# Shaping an antibody Fv against HypA

The target is HypA from a Euryarchaeota archaeon, a nickel metallochaperone involved in hydrogenase maturation. The site spans several helices and their neighbouring loops and strands, where acidic and basic side chains lie among exposed hydrophobic ones.

Target sequence: MYKIATEEMAVVAIRNVFAKHRTIASQRLLKSLVDKEMEEGGEPYKIAEKRLRFLTLDNGIATVLIEYRESETKRAISMCPVCGARLKRARNMTVFGGTVTLGYNCPSCGYNTGARRRVPVKYTFIRRK

Starting antibody Fv: VH: EVKLQQSGAELVKPGASVKLSCTASGFTITNFAMHWVKQRPGQGLEWIGRIVPEYGDIKYDPKFQGKATITVDMYSNIAYLRLTSLTSEDTAVYYCGRREIPYDIDLWGAGTTVTVSS VL: DIELTQSPSSVPVTLGESVSISCRSSTSLDFEDFPTLLYWFLQRPGQSPQLLIYYVSDRFSGVSDRFSGSGSGTDFTLRISRVEAGDFGVYYCLQRQIGTLTFGSGTKLEIK

Predicted structure:
């Protein structure tokens, strides 16, 4: 039986993991390392992947490189699926003075739709220094 | 446009309670840290607490434990601050704020003035 | 429990001069080589605070390069070069420690 990690326990564990690793190539691997770190403290705590990503970013511990695949449907979204910030329209001027929409990006975390909605498929965490 | 709209000024009696609202537009509060900050007339800023709605992660400054309660309505996209057992020391402007990573409180409401008078 | 003490509490400044504002923490804000979560805000008269600097020295979007932050450990500084009329108000430092925040005592920048 295990408990849900407190914010404090999780952040300490995340820092300890990134004290040992400069790059963690997947969210699943990061969760495995962080869960183990909390278990080695003698407590049966776990943390969900999305909350783990949030706390890692929220505390300035690492940045994230996001790999995507394009959605097969062109569904408009207005909010970043990674961090919840409002997506910002990317535009460019045409030769004739008009504008076109190139896609949408998240100013907070770097998520980008491109011309079609992109689906995150891999998160690589890089320790901030 | 991204903004925080705060409720109007409050004139209240000592001992009463008040509930202040902060409505977000242009973003969804679910994944953000939503903060409350107090500023007494002519004084500095005091952090009250914050909530991260999706995870239920709530923290208060110890000074406000028992005085303040932070809640959210994710359906309506509103953050609330409830203050109880009001005294003259609670007379202040109360700001709500949102944190966008990697910054800190980078979006502020205009503040709600609470005046506690007998 | 972290306290942030700013000095001076008030400073009169002539337009075009440079000024430095100090923020001292009761305990070191550094943890190994992770970013130090120390921030600077300006509150102009009658307005809400606005973010200027994050992570000790990084300027927020749209903030003039006349503003620069520096420091480590317990001692942090905001420098304002060539002070302009829009720079007057109260400056606050802020630190973040695992979901909790502490504001500094404030420094009022006034026209001399």
């Amino acid at each position: 039986m295990y408990k849900i990690a407190t914010e404090e326990m999780a952040v300490v564990a995340i820092r300890n993991v990134f004290a040992k690793h400069r790059t963690i190539a997947s969210q699943r691997l990061l969760k495995s390392l962080v869960d183990k770190e909390m278990e080695e403290g003698g407590e049966p705590y776990k943390i969900a992947e999305k909350r783990l990503r949030f706390l890692t970013l929220d505390n300035g511990i690492a940045t994230v490189l996001i790999e995507y695949r394009e959605s097969e449907t062109k569904r408009a979204i207005s909010m970043c699926p990674v961090c919840g910030a409002r997506l910002k329209r990317a535009r460019n001027m045409t030769v004739f003075g008009g504008t076109v929409t190139l896609g949408y990006n998240c100013p907070s975390c770097g998520y980008n739709t491109g011309a079609r909605r992109r689906v995150p498929v891999k998160y690589t965490f890089i320790r901030r220094k | 446009e991204v903004k925080l709209q705060q409720s109007g000024a409050e004139l209240v009696k000592p001992g009463a309670s008040v509930k202040l609202s902060c409505t977000a537009s242009g973003f969804t509060i679910t994944n953000f840290a939503m903060h409350w900050v107090k500023q007494r007339p002519g004084q500095g800023l005091e952090w009250i607490g914050r909530i991260v709605p999706e995870y239920g992660d709530i923290k208060y400054d110890p000074k406000f434990q028992g005085k303040a309660t932070i809640t959210v309505d994710m359906y309506s996209n509103i953050a609330y601050l409830r203050l109880t057992s009001l005294t003259s020391e609670d007379t202040a402007v109360y700001y709500c704020g949102r944190r966008e990573i990697p910054y800190d409180i980078d979006l502020w409401g205009a503040g709600t003035t609470v005046t506690v008078s007998s | 429990d972290i306290e942030l003490t700013q000095s001076p509490s008030s400073v009169p400044v002539t337009l075009g001069e440079s000024v430095s504002i100090s923020c001292r923490s009761s305990t070191s804000l550094d943890f190994e080589d992770f970013p130090t979560l120390l921030y600077w805000f300006l509150q102009r008269p009658g307005q809400s605070p606005q973010l200027l600097i994050y992570y000790v020295s990084d300027r927020f979007s749209g903030v003039s390069d006349r503003f620069s932050g520096s420091g480590s450990g317990t001692d942090f500084t905001l420098r304002i070069s060539r002070v302009e009329a829009g720079d007057f108000g109260v400056y606050y430092c802020l630190q973040r420690q695992i979901g909790t925040l502490t504001f500094g005592s404030g420094t009022k920048l006034e026209i001399k």

All structures and binding outcomes described here are computed predictions, not measurements. Binder residues carry the label VH or VL, and numbering runs sequentially along each chain. Each round applies a set of changes to the incumbent, the best design so far, and is judged against it.

At the start, CDR-H2 faces target Lys50, Arg51 and Phe54, while CDR-H3 and CDR-L3 converge on target Asp58. CDR-L1 covers the surface around target Arg15 and Arg127.

## CDR-H2 and the target's helices

Round 1 tests VH V52E + VL Q97F, and predicted binding is greatly reduced. In the incumbent, VH Val52 rests against target Phe54, while VL Gln97 has no consistent partner. The variant cannot be placed reliably on the target, so its contacts offer no explanation, and neither change can be blamed alone.

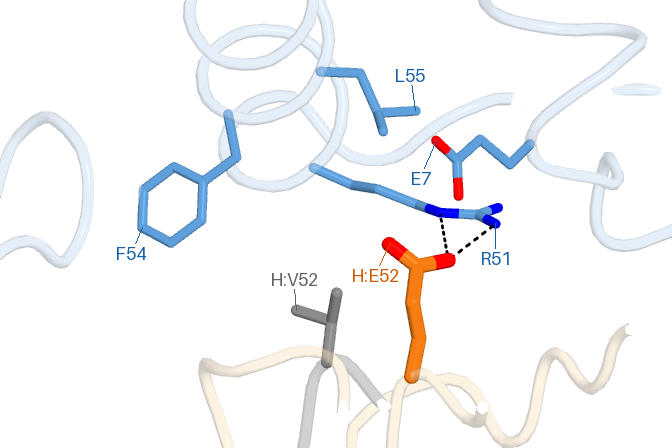
VH V52E is shown near target Glu7, Arg51 and Phe54, with the old side chain gray, the new one orange and target residues blue. Only one of the repeated predictions is pictured each time, with dashes for its possible hydrogen bonds; the text counts only contacts that most of the models share.

Round 2 makes VH E54V + VL D33N, leaving predicted binding essentially unchanged. Valine gives up the salt bridge from VH Glu54 to target Lys50. VL Asn33 still touches target Arg127 but lacks the aspartate's charge pairing, and VH Tyr55 gains a hydrogen bond to the backbone of target Arg51. The lost salt bridges appear dispensable here, and the starting design stays.

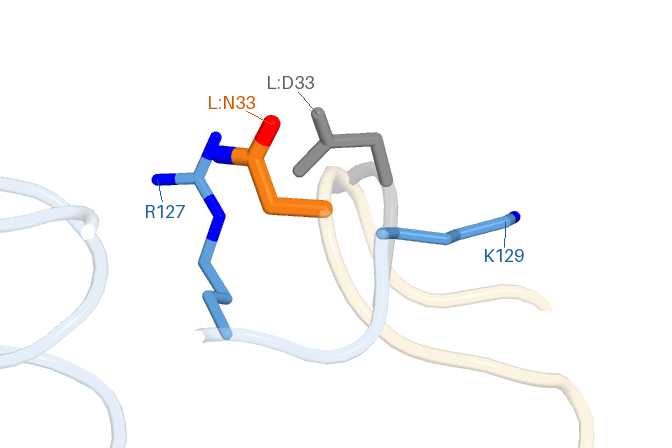
VL D33N is shown with target Arg127 and Lys129.

Round 3 combines VH V52E + VL F31Y + VL I98L and is expected to enhance affinity. VH Glu52 trades valine's contact with target Phe54 for a salt bridge to target Arg51, despite lying near the acidic target Glu7. VL Tyr31 keeps an aromatic ring against target Arg15, and VL Leu98 covers target Glu8, Val11 and Val12, where isoleucine covered Glu7, Glu8 and Val11.

The new charge pair and the more hydrophobic contact are both plausible contributors. All three changes carry forward, and V52E is evidently acceptable in this company.

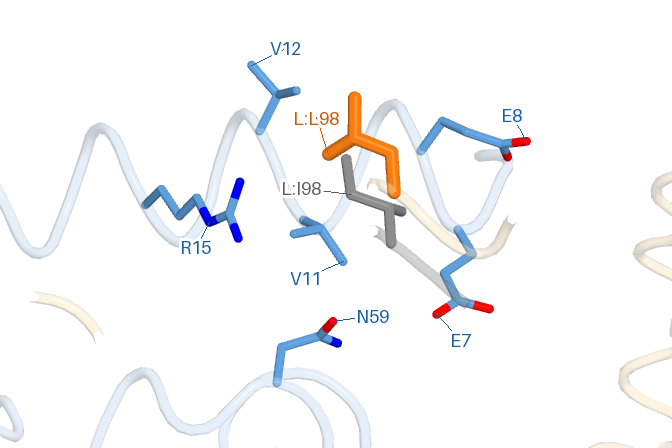
VL I98L is shown beside target Glu7, Glu8, Val11 and Val12.

In round 4, VH D57Y + VL Y55F is far inferior by the score. The incumbent's VH Asp57 touches target Thr6, hydrogen-bonds to the backbone of target Glu7 and pairs with target Arg51. VL Tyr55 hydrogen-bonds to the backbone of target Gly60. Replacing a small acid with a bulky ring and removing a hydroxyl could disrupt these polar contacts, although no dependable pose emerges to confirm it.

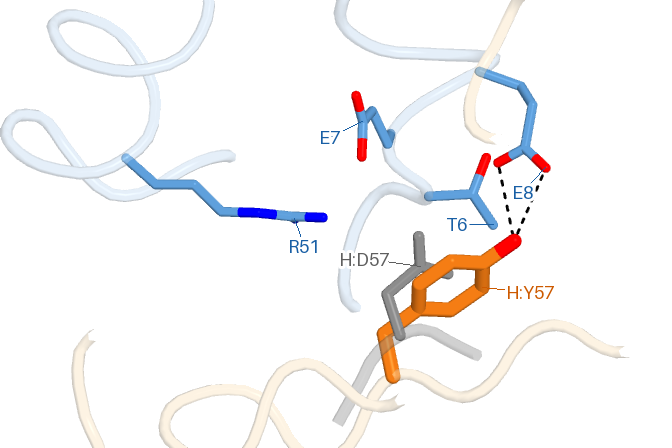
VH D57Y is shown with target Thr6, Glu7, Glu8 and Arg51.

Round 5 introduces VH D57E + VH E100R + VL R96K, and predicted binding is reduced. VH Glu57 retains the salt bridge to target Arg51. VL Lys96 holds target Asp58 but drops arginine's hydrogen bond to target Asn59. VH Arg100 lies against target Ser108, whereas glutamate lay against target Ala85. The pose shifts, and VH Glu52 loses its pairing with target Arg51. The charge reversal is the most drastic change and a reasonable suspect, but it is not isolated.

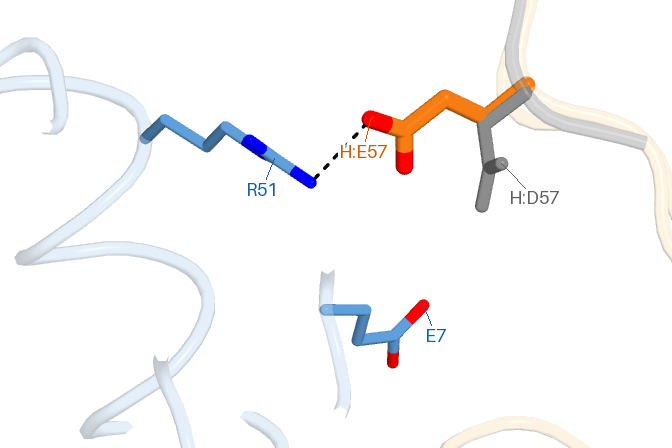
VH D57E is shown with target Glu7 and Arg51, the old binder laid onto the new pose.

Round 6, VH Y55N + VL D33E, is expected to reduce affinity sharply. VH Tyr55 lies along target Arg51 and hydrogen-bonds to its backbone, whereas the shorter asparagine hardly reaches it. VL Glu33 only grazes target Arg127 and Lys129, which aspartate engaged, and VH Glu54 loses its salt bridge to target Lys50. Since round 2 tolerates a neutral residue at VL 33, the missing tyrosine seems the likelier cause.

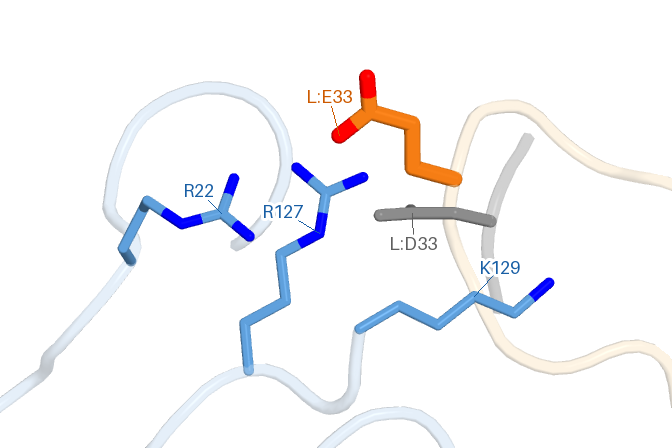
VL D33E is shown with target Arg22, Arg127 and Lys129.

With VH D57E + VH D106N in round 7, predicted binding is improved. VH Glu57 stays against target Thr6 but gives up aspartate's bonds to target Arg51 and the target Glu7 backbone. VH 106 makes no lasting target contact in either form. Elsewhere, VL Arg96 gains a salt bridge to target Glu7. Removing an acid from CDR-H3 may favor that pairing indirectly, but the local contacts do not explain the gain. Both changes enter the incumbent.

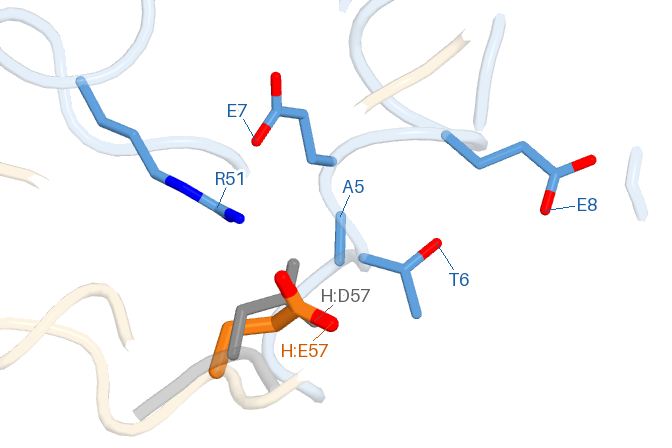
VH D57E is shown among target Thr6, Glu7, Glu8 and Arg51.

## CDR-H3 and CDR-L3

Round 8 tries VH N106K + VL R96G, which is far inferior by the score. The incumbent's VL Arg96 bridges target Glu7 and Asp58 and hydrogen-bonds to target Asn59, while VH Asn106 has no regular partner. The variant finds no convincing placement. Glycine removes a positive side chain from an acidic patch and may loosen the loop, though the new lysine could also contribute.

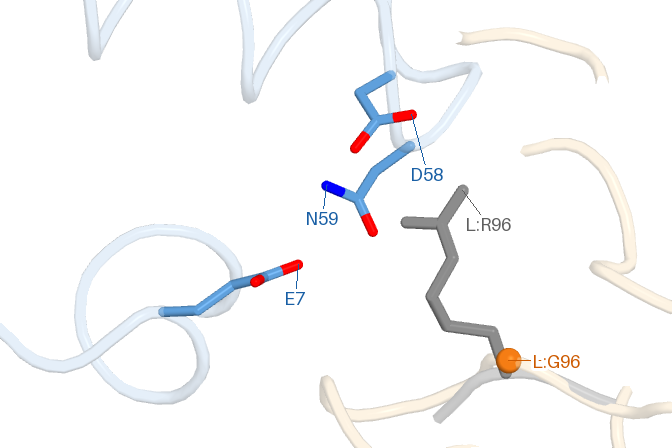
VL R96G is shown with target Glu7, Asp58 and Asn59, the variant laid onto the earlier design's pose.

In round 9, VH Y55M + VH E100H + VL G99Y greatly reduces predicted binding. Beforehand, VH Tyr55 engages target Arg51, VH Glu100 touches target Ala85 and bonds to the target Arg86 backbone, and VL Gly99 just brushes target Glu7. Methionine lacks tyrosine's hydroxyl, histidine lacks the carboxylate, and a ring in place of glycine may crowd the interface. With the resulting pose uncertain, any of these could matter.

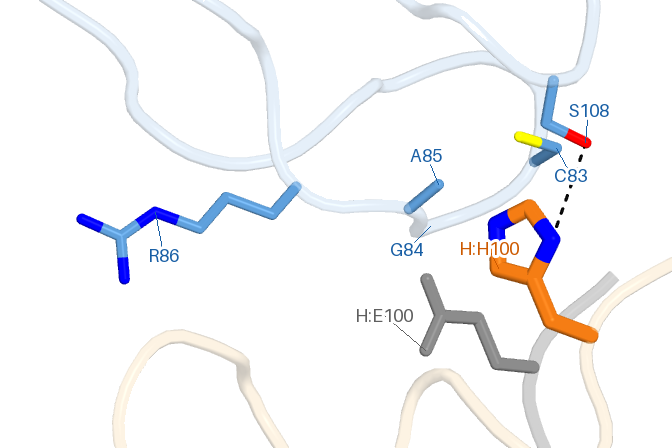
VH E100H is shown near target Ala85, Arg86 and Ser108.

## CDR-L1 and the surface around target Arg127

Round 10 brings VH Y55P + VL D33S + VL F34L, and a large loss of affinity is expected. In the incumbent, VL Phe34 nestles against target Arg15, Ile61 and Arg127, beside the salt bridge from VL Asp33 to target Arg127. Leucine and serine remove the flat ring and the charge, while proline removes the VH tyrosine facing target Arg51 and constrains the backbone. No trustworthy complex is obtained to distinguish these effects.

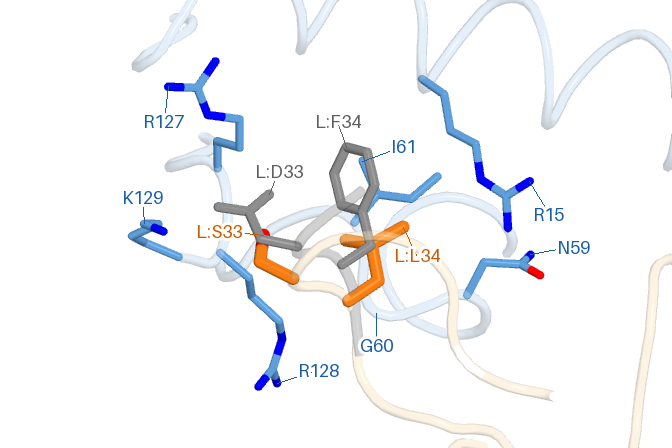
VL D33S + VL F34L is shown with target Arg15, Ile61, Arg127 and Lys129.

For round 11, VH R99H + VL F34I, predicted binding is reduced. VH His99 hydrogen-bonds to target Asp58 but lacks arginine's salt bridges to target Glu7 and Asp58, as suits a mostly neutral side chain. VL Ile34 keeps target Arg15 and Ile61 but touches Gly60 instead of Arg127. VL Glu32 and Asp33 also lose their salt bridges to target Arg127, suggesting that the phenylalanine helps position that arginine.

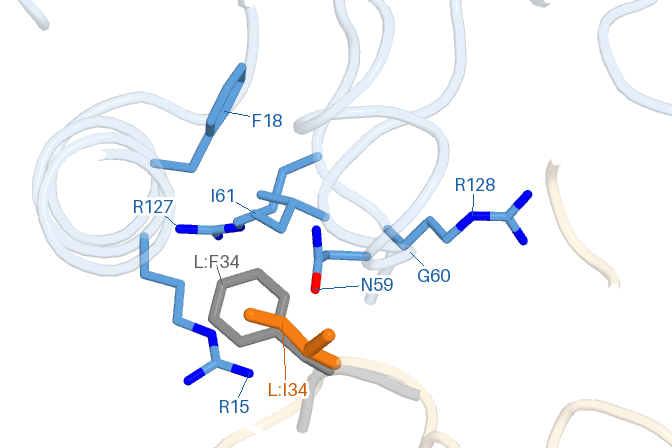
VL F34I is shown with target Arg15, Gly60, Ile61 and Arg127.

## Target Asp58 and the surrounding loops

Round 12 pairs VH I29L + VL R96K and is superior by the score. Neither residue at VH 29 steadily touches the target. VL Lys96 keeps the salt bridge to target Asp58 but sheds arginine's links to target Glu7, Asn59 and the Asp58 backbone. Meanwhile, VH Lys59 pairs with target Glu8, and VL Tyr55 settles against target Gly60.

A positive charge at VL 96 may therefore matter more than arginine's wider network. Both changes are kept. With D57E and R96K now accepted, suspicion for round 5 falls more heavily on E100R.

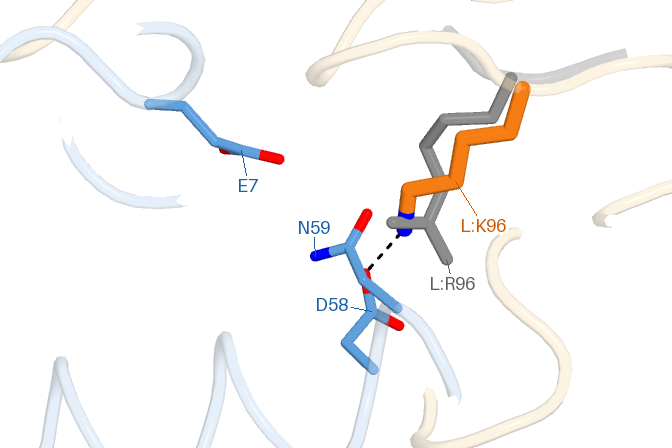
VL R96K is shown with target Glu7, Asp58 and Asn59.

After VH I58A + VH I101V + VL Q97F in round 13, predicted binding is about the same. Like isoleucine, VH Val101 sits against target Phe54, Leu57, Asp58 and Cys83, with its backbone bonded to target Ser108. This largely hydrophobic patch apparently accepts either branched side chain. VH 58 and VL 97 have no persistent target contacts before or after, and the tolerance of Q97F suggests that round 1 reflects its particular combination or background. The incumbent stays.

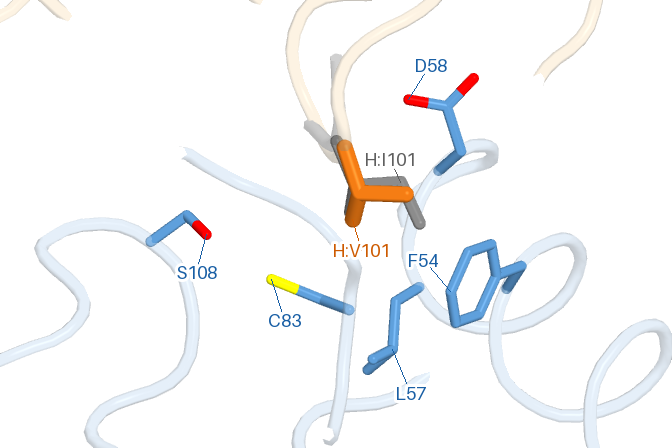
VH I101V is shown with target Phe54, Leu57, Asp58, Cys83 and Ser108.

Round 14 tests VH R99N + VL F34I, and predicted binding is strongly reduced. VH Asn99 offers target Asp58 a hydrogen bond in place of arginine's salt bridges to target Glu7 and Asp58. VL Ile34 leaves target Arg15, Phe18 and Arg127, contacting target Gly60, Ile61 and Lys129 in a shifted pose. The result echoes round 11, but again the lost charge and the lost ring cannot be weighed separately.

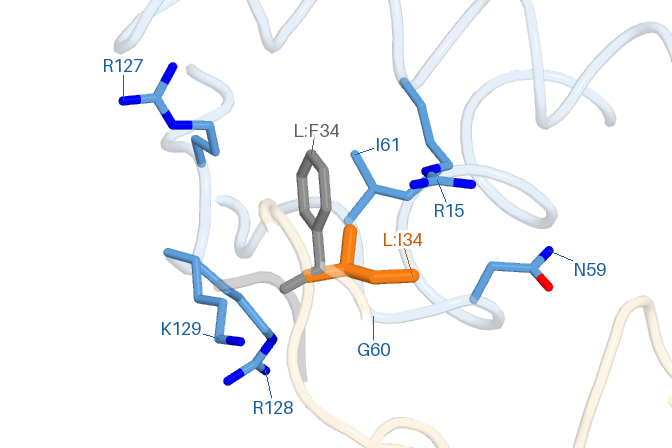
VL F34I is shown with target Arg15, Gly60, Ile61, Arg127 and Lys129.

Round 15, VH N31S + VL L101V, is roughly level by the score. VH Ser31 preserves asparagine's hydrogen bond to target Lys50, so either small polar side chain seems adequate. VL 101 has no stable target contact as leucine or valine. Neither change is adopted.

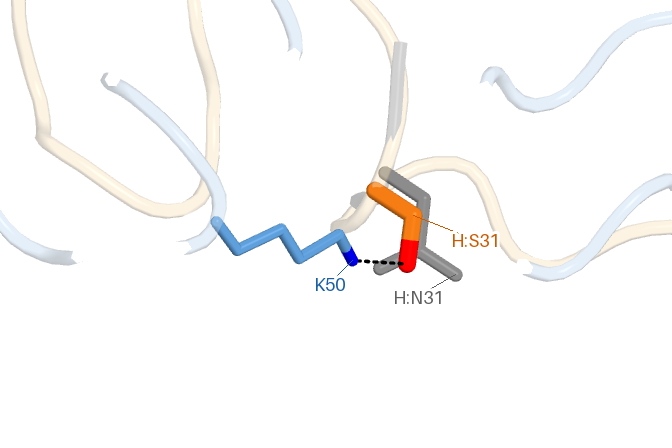
VH N31S is shown with target Lys50.

## The whole interface

The best design is the incumbent from round 12, whose predicted binding is greatly improved over the start and whose interface is modelled with confidence. It carries VH I29L + V52E + D57E + D106N and VL F31Y + R96K + I98L.

Final Fv: VH: EVKLQQSGAELVKPGASVKLSCTASGFTLTNFAMHWVKQRPGQGLEWIGRIEPEYGEIKYDPKFQGKATITVDMYSNIAYLRLTSLTSEDTAVYYCGRREIPYDINLWGAGTTVTVSS VL: DIELTQSPSSVPVTLGESVSISCRSSTSLDYEDFPTLLYWFLQRPGQSPQLLIYYVSDRFSGVSDRFSGSGSGTDFTLRISRVEAGDFGVYYCLQKQLGTLTFGSGTKLEIK

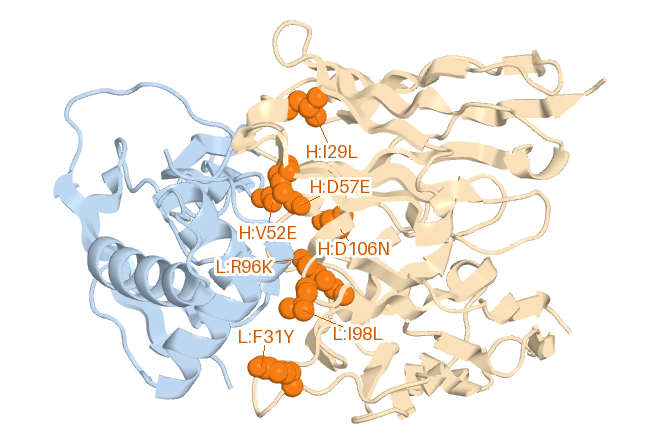
The final complex is shown with the target pale blue, the binder pale orange and the side chains that differ from the start as orange spheres.

The predictions favor positive charge facing target Glu7, Glu8 and Asp58, supplied by VH Arg50, Lys59 and Arg99 and by lysine or arginine at VL 96. Opposite target Arg51, they favor VH Tyr55, with VH Glu52 as a charge partner. The preferred packing residues are isoleucine or valine at VH 101 against target Phe54 and Leu57, leucine at VL 98 against target Val11 and Val12, and phenylalanine at VL 34 among target Arg15, Ile61 and Arg127. The acids at VH 54 and VL 33 appear more negotiable.

Because every round combines changes, each preference remains an inference. With that limit, the predictions argue against removing the rings at VH 55 and VL 34, neutralizing VH 99 or VL 96, replacing VH Glu100 with arginine or histidine, and exchanging the acid at VH 57 for a bulky aromatic residue.